Tuning a minibinder against a Bradyrhizobium metal binding domain-containing protein

The surface this binder covers is mostly the N-terminal helix of a metal binding domain-containing protein from Bradyrhizobium, where alanines and a leucine lie next to a cluster of glutamates. The chain's first residues and nearby loops form the rim. All structures and binding effects described here are inferred by computation, and none has been measured.

Target sequence: MHPAAVQALFEEETKHLGPALCARRGWTMHRIDFPIINCSFNGCGRTPLRLTLTCDNWNELPPSIRLETPSGEPLRVLPPNPTGVFHAGPHHVTNLPFVCMRGSREYHTHPSHVTDYWDGCRGSSSYTIGGIMTQIWNAWLKGAG

Starting 63-residue minibinder: QDRIRELLDFAERFRIMRKFTPRQQSAAKRAARKIIAENGGTGSREELVADFLEVLRDLARFN

Here is the predicted structure of the unmutated complex.
């Protein structure tokens, strides 16, 4: 995809991730600066879960998603994981725990899921940048109990 | 500015944007600004239009 199209779609899809939404959801938006989104999920008396999404070829590819400690270091101890979305891995490319979910690059490039194509997901509201973040957030919330 | 308007006017003539959603139209305007900003306004008209047409075709793939 043309680089200007990638960045334009990213900016169009992130324009709604503003302070009001973040306040309602308990999100701390540390950075939105193409191709990077860095955001923490807070609440439920839990240690915050921090993510970096790298949307470097959006929408041709889903974002690459790194799980992080509240200080932004790679996460090595997973949150409670009843949905299976947070996977210990390690992922064969990153050597880290990862987000094992449709809409995550780590999911679609995993040998077990290479035939579960991203093309089948993209274009729906659940698989916009905000939709992907919401699905991860809901998975994190379910781990609270 | 004038070059951004020129790209948007030219896009209307290609009819690619006729069925764009408001989201796609907004993204097209963002992309036109980026193409102009990256080239510093120094690229030939033909080169800028060709770049923008490629962008419009990519954007049309994503409703």
């Amino acid at each position: 995809m043309h680089p200007a199209a990638v960045q334009a779609l990213f900016e169009e899809e992130t324009k709604h991730l503003g302070p009001a939404l973040c306040a309602r959801r308990g999100w701390t938006m540390h950075r939105i600066d193409f191709p990077i989104i860095n955001c923490s999920f807070n609440g439920c008396g839990r240690t915050p879960l921090r993510l970096t999404l790298t949307c470097d070829n959006w929408n041709e590819l889903p974002p690459s998603i790194r799980l992080e400690t509240p200080s932004g270091e790679p996460l090595r101890v997973l949150p409670p994981n009843p949905t299976g979305v947070f996977h210990a891995g390690p992922h064969h490319v990153t050597n880290l725990p990862f987000v094992c979910m449709r809409g995550s690059r780590e999911y679609h490039t995993h040998p077990s899921h290479v035939t579960d194509y991203w093309d089948g997901c993209r274009g729906s509201s659940s698989y916009t940048i905000g939709g992907i973040m919401t699905q991860i957030w809901n998975a994190w919330l379910k781990g609270a109990g | 500015q004038d070059r951004i308007r020129e790209l948007l006017d030219f896009a209307e003539r290609f009819r690619i944007m006729r069925k764009f959603t408001p989201r796609q139209q907004s993204a097209a305007k963002r992309a036109a600004r980026k193409i102009i900003a990256e080239n510093g306004g120094t690229g030939s008209r033909e080169e800028l239009v060709a770049d923008f047409l490629e962008v419009l075709r990519d954007l049309a793939r994503f409703n």

The binder meets the target with helices 2 and 3 and its C-terminal tail. Each mutant is made from the running best, initially the starting design, and compared with it.

The first mutant is L59→M, in binder helix 3, where leucine rests against target L9. It is expected to be a weaker binder. No reliable bound structure emerges, so any advantage of leucine's branched shape is a guess.

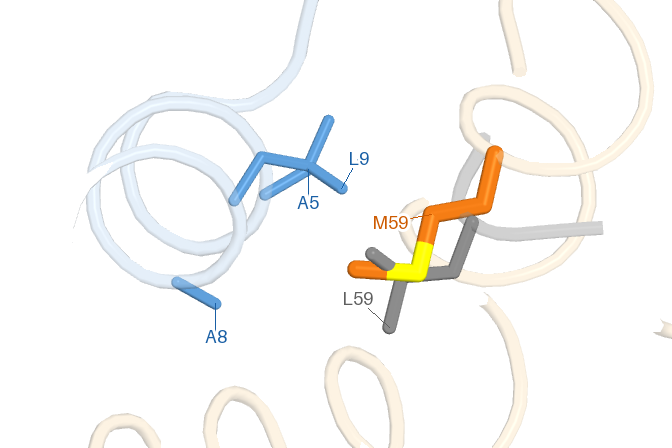
L59→M beside target A5, A8 and L9, with the old side chain gray, the new one orange and target residues blue. Only one of the repeated predictions is pictured each time, with dashes for its possible hydrogen bonds; only those that persist from model to model count as bonds in the text.

R30→K/L59→F/F62→Y changes three interface residues. R30 in helix 2 lies over target A8 and forms salt bridges with E11 and E12, L59 touches target L9, and F62 in the tail meets target M1, L9, N59 and R122. The mutant scores below the running best. Its placement is uncertain, and no single replacement can be blamed.

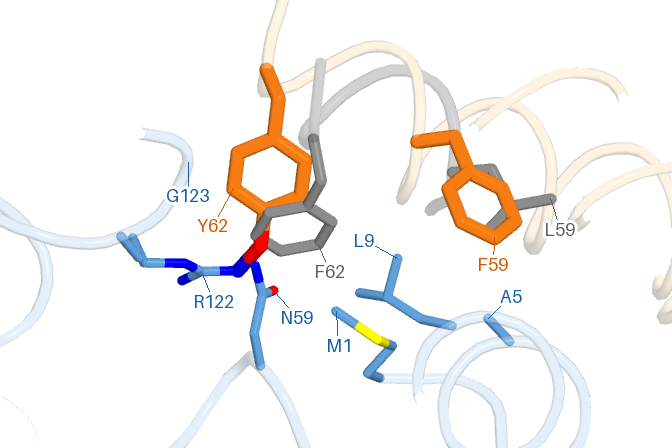
F62→Y and L59→F with target M1, A5, L9, N59, R122 and G123.

A27→S adds a hydroxyl to a helix 2 alanine that sits against target A8. This is predicted to be harmful. The new contacts are unresolved, but burying a polar group against a methyl group could be costly.

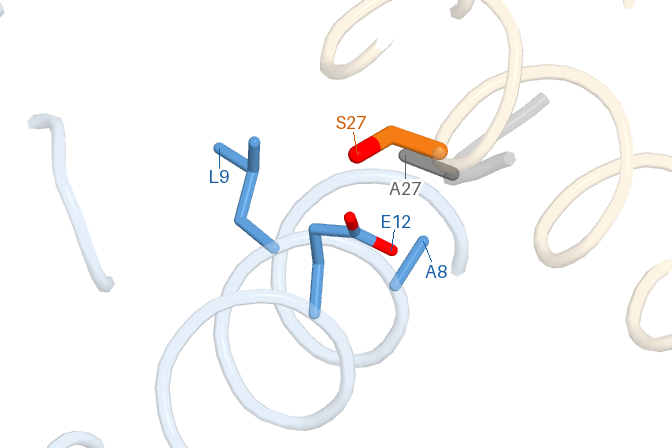
A27→S with target A8, L9 and E12.

V55→L lengthens a helix 3 side chain that touches target H2 and A5. The replacement is expected to reduce affinity. There is no dependable model of the complex, though leucine may fit this spot less neatly than valine.

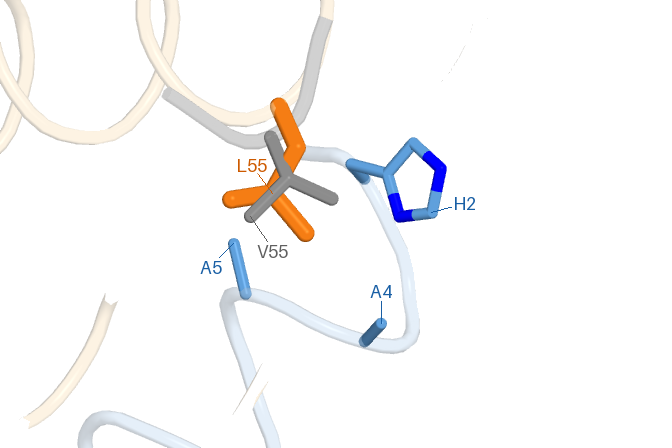
V55→L with target H2, A4 and A5.

Next door, E54→Y puts an aromatic ring in place of a glutamate lying against target H2. It scores below the running best. With the binding geometry in doubt, contacts cannot say why.

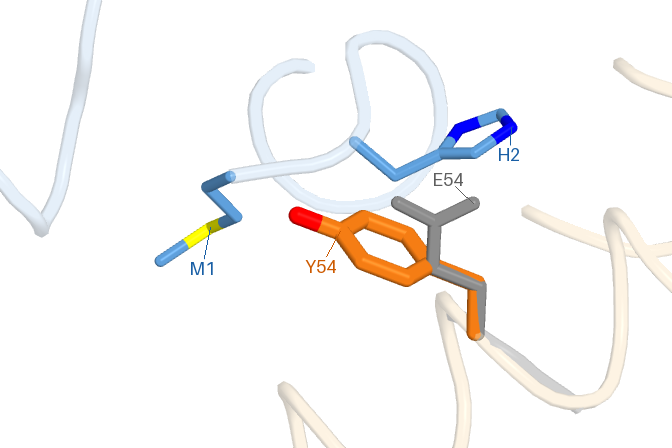
E54→Y, overlaid on the earlier design's pose, with target M1 and H2.

In A31→E/K34→A/F62→Y, helix 2 gives up an alanine facing target A4 and a lysine that touches target Q7 and pairs with E11, while the tail ring by target L9 gains a hydroxyl. A weaker binder is expected. The mutant cannot be placed with confidence. Crowding A4 with a charged group is one possible cause among several.

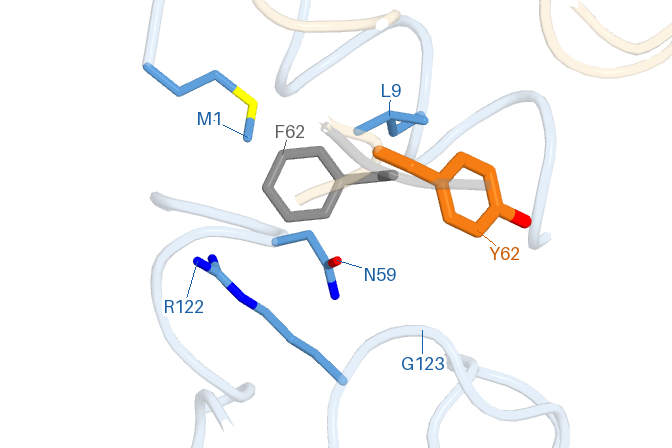
F62→Y, overlaid on the earlier design's pose, with target M1, L9, N59, R122 and G123.

F62→S removes the tail ring from among target M1, L9, N59 and R122. It is expected to enhance affinity and becomes the running best. Serine still touches target L9, its backbone hydrogen bonds to target N59, and binder L59 picks up target A5. Perhaps a smaller residue lets the tail settle more comfortably, even though it touches less.

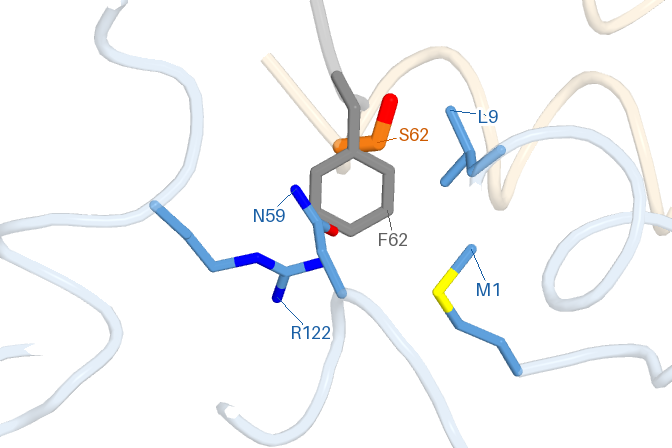
F62→S with target M1, L9, N59 and R122.

A27→V enlarges the helix 2 alanine facing target A8. This mutant scores above the running best and takes its place. Valine keeps A8 and also reaches target L9 and E12. Elsewhere, binder I35 gains target A4, while binder D51 loses its hydrogen bond to target H2 and binder L59 leaves target L9. Taken with the serine result, this suggests a space best filled by nonpolar atoms.

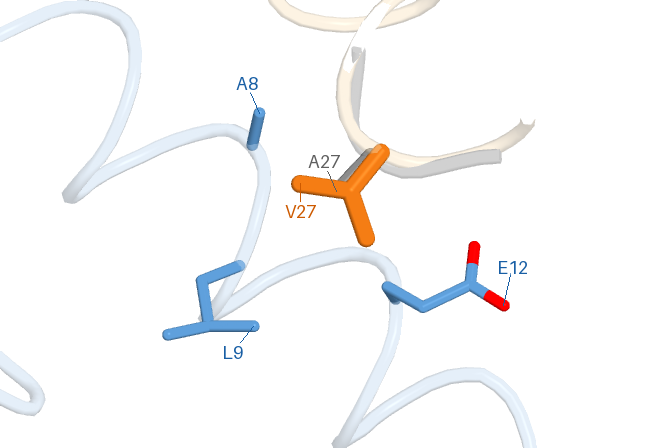
A27→V with target A8, L9 and E12.

R30→Q/A31→Y/V55→W/D58→N alters both contact helices. R30 pairs with the target's glutamates, A31 faces target A4, V55 touches target H2 and A5, and D58 meets target M1 and hydrogen bonds to the backbone of H2. The combination is predicted to be very harmful. No trustworthy arrangement is found. Large rings at close contacts and the lost arginine charge are plausible causes, but their effects cannot be separated.

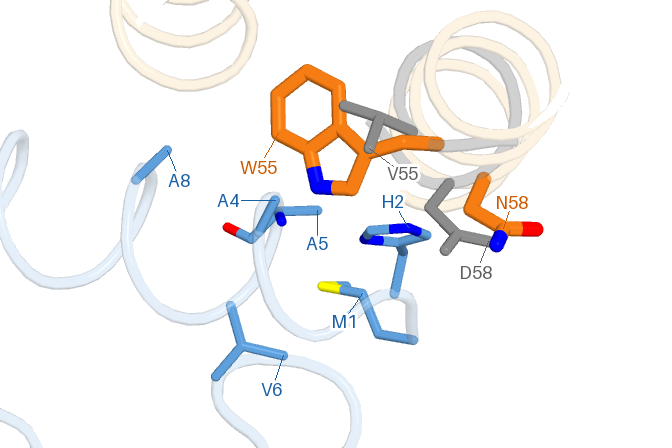
V55→W and D58→N, overlaid on the earlier design's pose, with target M1, H2, A4, A5, V6 and A8.

K34→L replaces the helix 2 lysine that lies along target Q7 and forms a salt bridge with E11. The mutant is expected to be a stronger binder and is carried forward. Leucine gives up the salt bridge and nestles against target A4, Q7 and A8. Covering those alanines is probably worth more than an exposed charge pair.

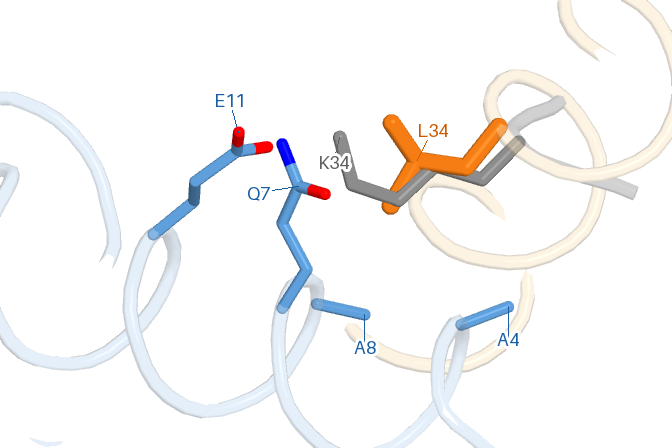
K34→L with target A4, Q7, A8 and E11.

K19→T changes a binder loop residue with no lasting target contact. It is predicted to be harmless but brings no clear gain, so lysine stays. Threonine also keeps away from the target, which likely explains the tie.

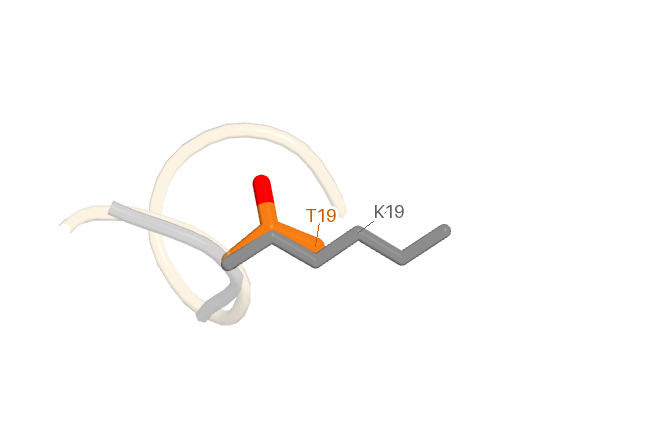
K19→T, with no target residue near enough to draw.

L34→R puts a positive charge where the binder's leucine covers target A4, Q7 and A8. This is expected to reduce affinity. Arginine keeps A4 and Q7 and even hydrogen bonds to Q7, but loses A8. Like the comparison with lysine, it points to a preference for nonpolar coverage here.

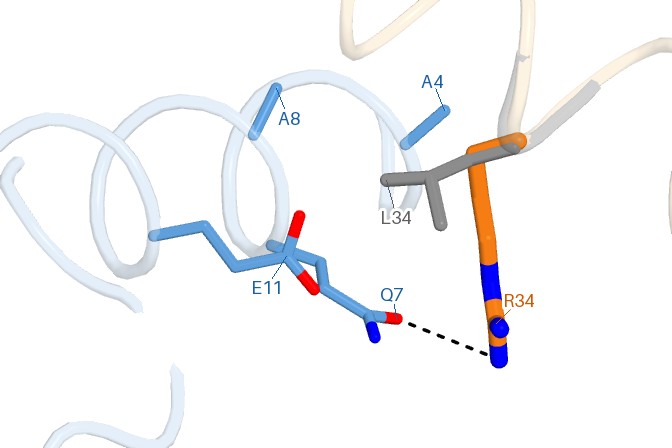
L34→R with target A4, Q7, A8 and E11.

R30→S/L34→F/D51→K changes that same leucine, the arginine spanning target A8, E11 and E12, and a helix 3 aspartate that grazes target H2. The mutant scores far below the running best. Phenylalanine keeps leucine's partners and adds target E11, and lysine stays at the fringe of H2. Serine only brushes A8, so the salt bridge to target E12 is gone, as is binder S26's hydrogen bond to it. Losing hold of the acidic patch is the likeliest explanation, although R30→S is not tested alone.

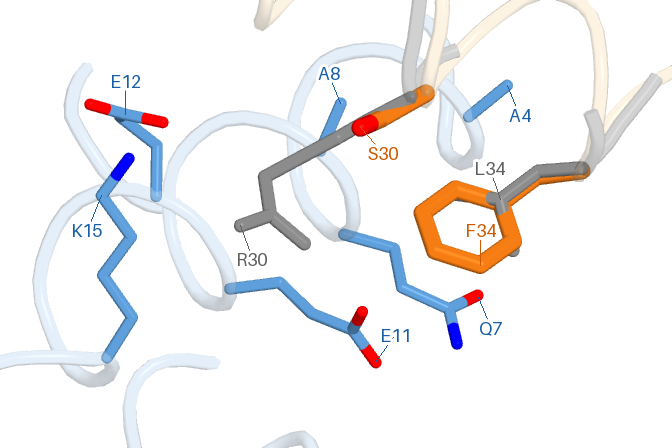
L34→F and R30→S with target A4, Q7, A8, E11, E12 and K15.

V55→T swaps a methyl for a hydroxyl on the binder valine touching target H2 and A5. The replacement is predicted to be harmful. Threonine hydrogen bonds to H2 and touches target A4 and A5, but that bond may not repay the cost of stripping water from the hydroxyl. Given the leucine result, both shape and nonpolar character seem to matter here.

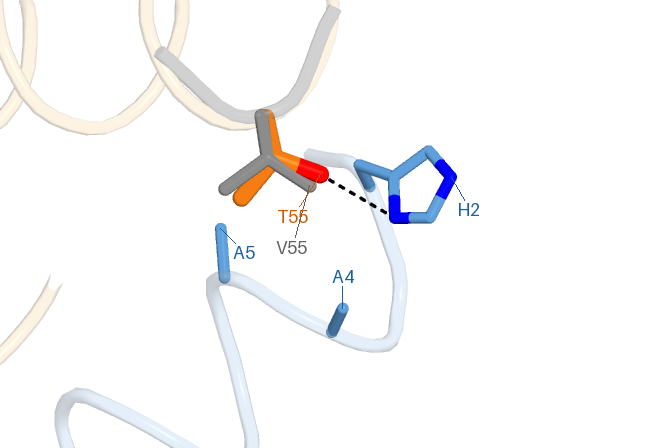
V55→T with target H2, A4 and A5.

D58→L replaces the helix 3 aspartate that touches target M1 and hydrogen bonds to the H2 backbone. The result is expected to be a weaker binder. Leucine leans on H2 but keeps neither original interaction. An exposed backbone at the start of a chain probably suits a polar partner better.

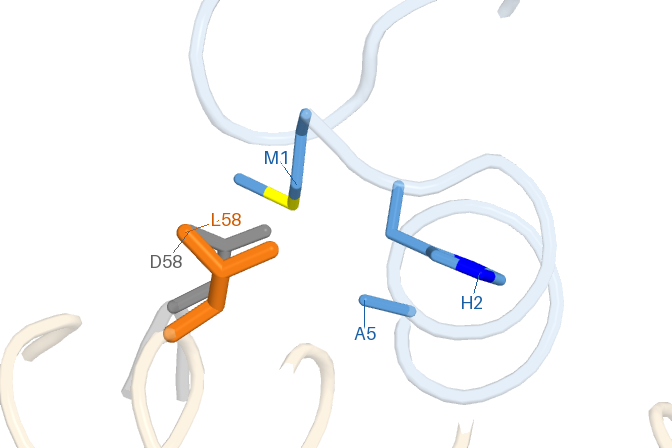
D58→L with target M1, H2 and A5.

E6→M/R15→G/D51→H/S62→V is spread across the binder. E6 in helix 1 and R15 in a loop have no stable target contact, D51 grazes target H2, and S62 by now only skims target M1, L9, N59 and G123. The set is predicted to be helpful, and all four are kept. H51 hydrogen bonds to target H2 and V62 rests on target N59, while M6 and G15 stay off the interface. The new contacts may account for the gain, but neither is isolated.

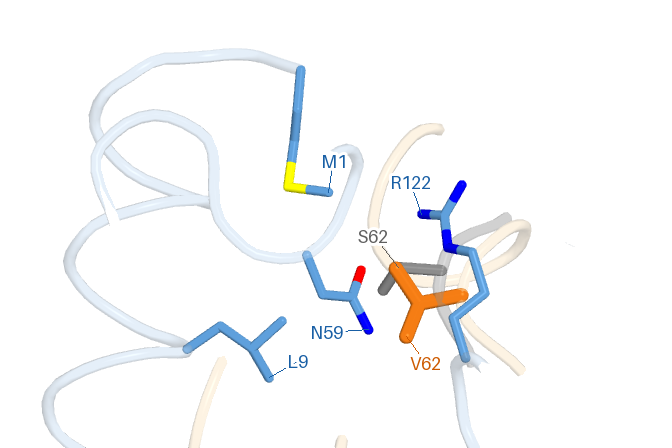
S62→V with target M1, L9, N59 and R122.

I4→V/R5→Q/Q24→K changes two residues in binder helix 1 and one in helix 2, none in steady contact with the target. The mutant scores above the running best and replaces it. The new side chains do not engage the target either, so contacts leave this gain unexplained.

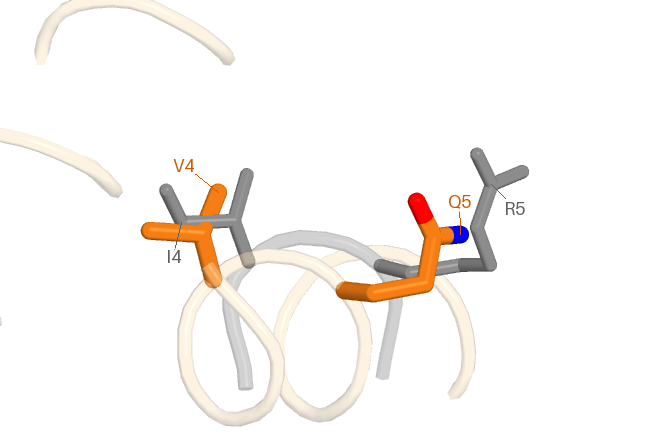
I4→V and R5→Q, with no target residue near enough to draw.

F14→H/R33→E/N39→Y/G41→R also involves binder residues outside the interface, with F14 in helix 1, R33 and N39 in helix 2, and G41 in the following loop. Together they are expected to enhance affinity, and they are kept. Only Y39 reaches the target, glancing off H2. Binder R23 gains a salt bridge to target E12, I35 meets target H2, and V62 meets target L9. Meanwhile, binder S26 and R30 lose their polar links to E12, and R30 lies less closely on target E11. A small shift in how the binder sits may be responsible, but no one replacement can take credit.

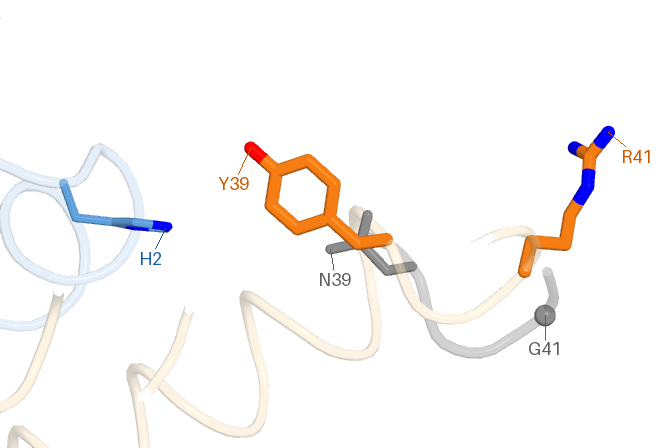
N39→Y and G41→R with target H2.

That mutant is the best overall. It scores far above the starting design, and its interface is predicted with confidence. It carries I4→V/R5→Q/E6→M/F14→H/R15→G/Q24→K/A27→V/R33→E/K34→L/N39→Y/G41→R/D51→H/F62→V.

Final sequence: QDRVQMLLDFAERHGIMRKFTPRKQSVAKRAAELIIAEYGRTGSREELVAHFLEVLRDLARVN

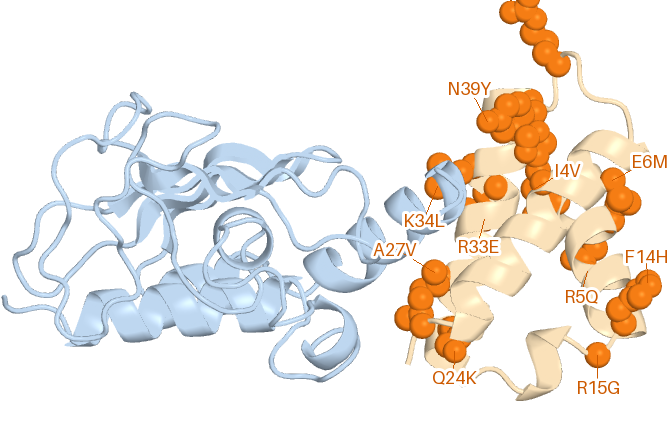
The whole final complex, with the target pale blue, the binder pale orange and side chains that differ from the start as orange spheres.

Against this target, the predictions favor a center of modest aliphatic side chains, with binder V27, A31, L34, I35 and V55 covering target A4, A5, A8 and L9. Valine at 27, leucine at 34 and valine at 55 have the clearest support, since each is tested by single replacements. Beside that center, they favor keeping binder R23 and R30 opposite target E11, E12 and E13, though that rests on modelled contacts and, for R30, combined replacements. At the target's N-terminus they favor hydrogen bond partners for H2, namely aspartate at binder position 58 and, less certainly, histidine at 51. Binder position 62 does better with something smaller than phenylalanine.

The predictions argue against hydroxyls at binder positions 27 and 55, long positive side chains at 34, leucine at 55 or 58, tyrosine at 54 and methionine at 59. The largest predicted losses come from mutants that both remove R30 and put aromatic rings into the center. An extra hydrogen bond or salt bridge there is not expected to help if it displaces well-fitting nonpolar contact.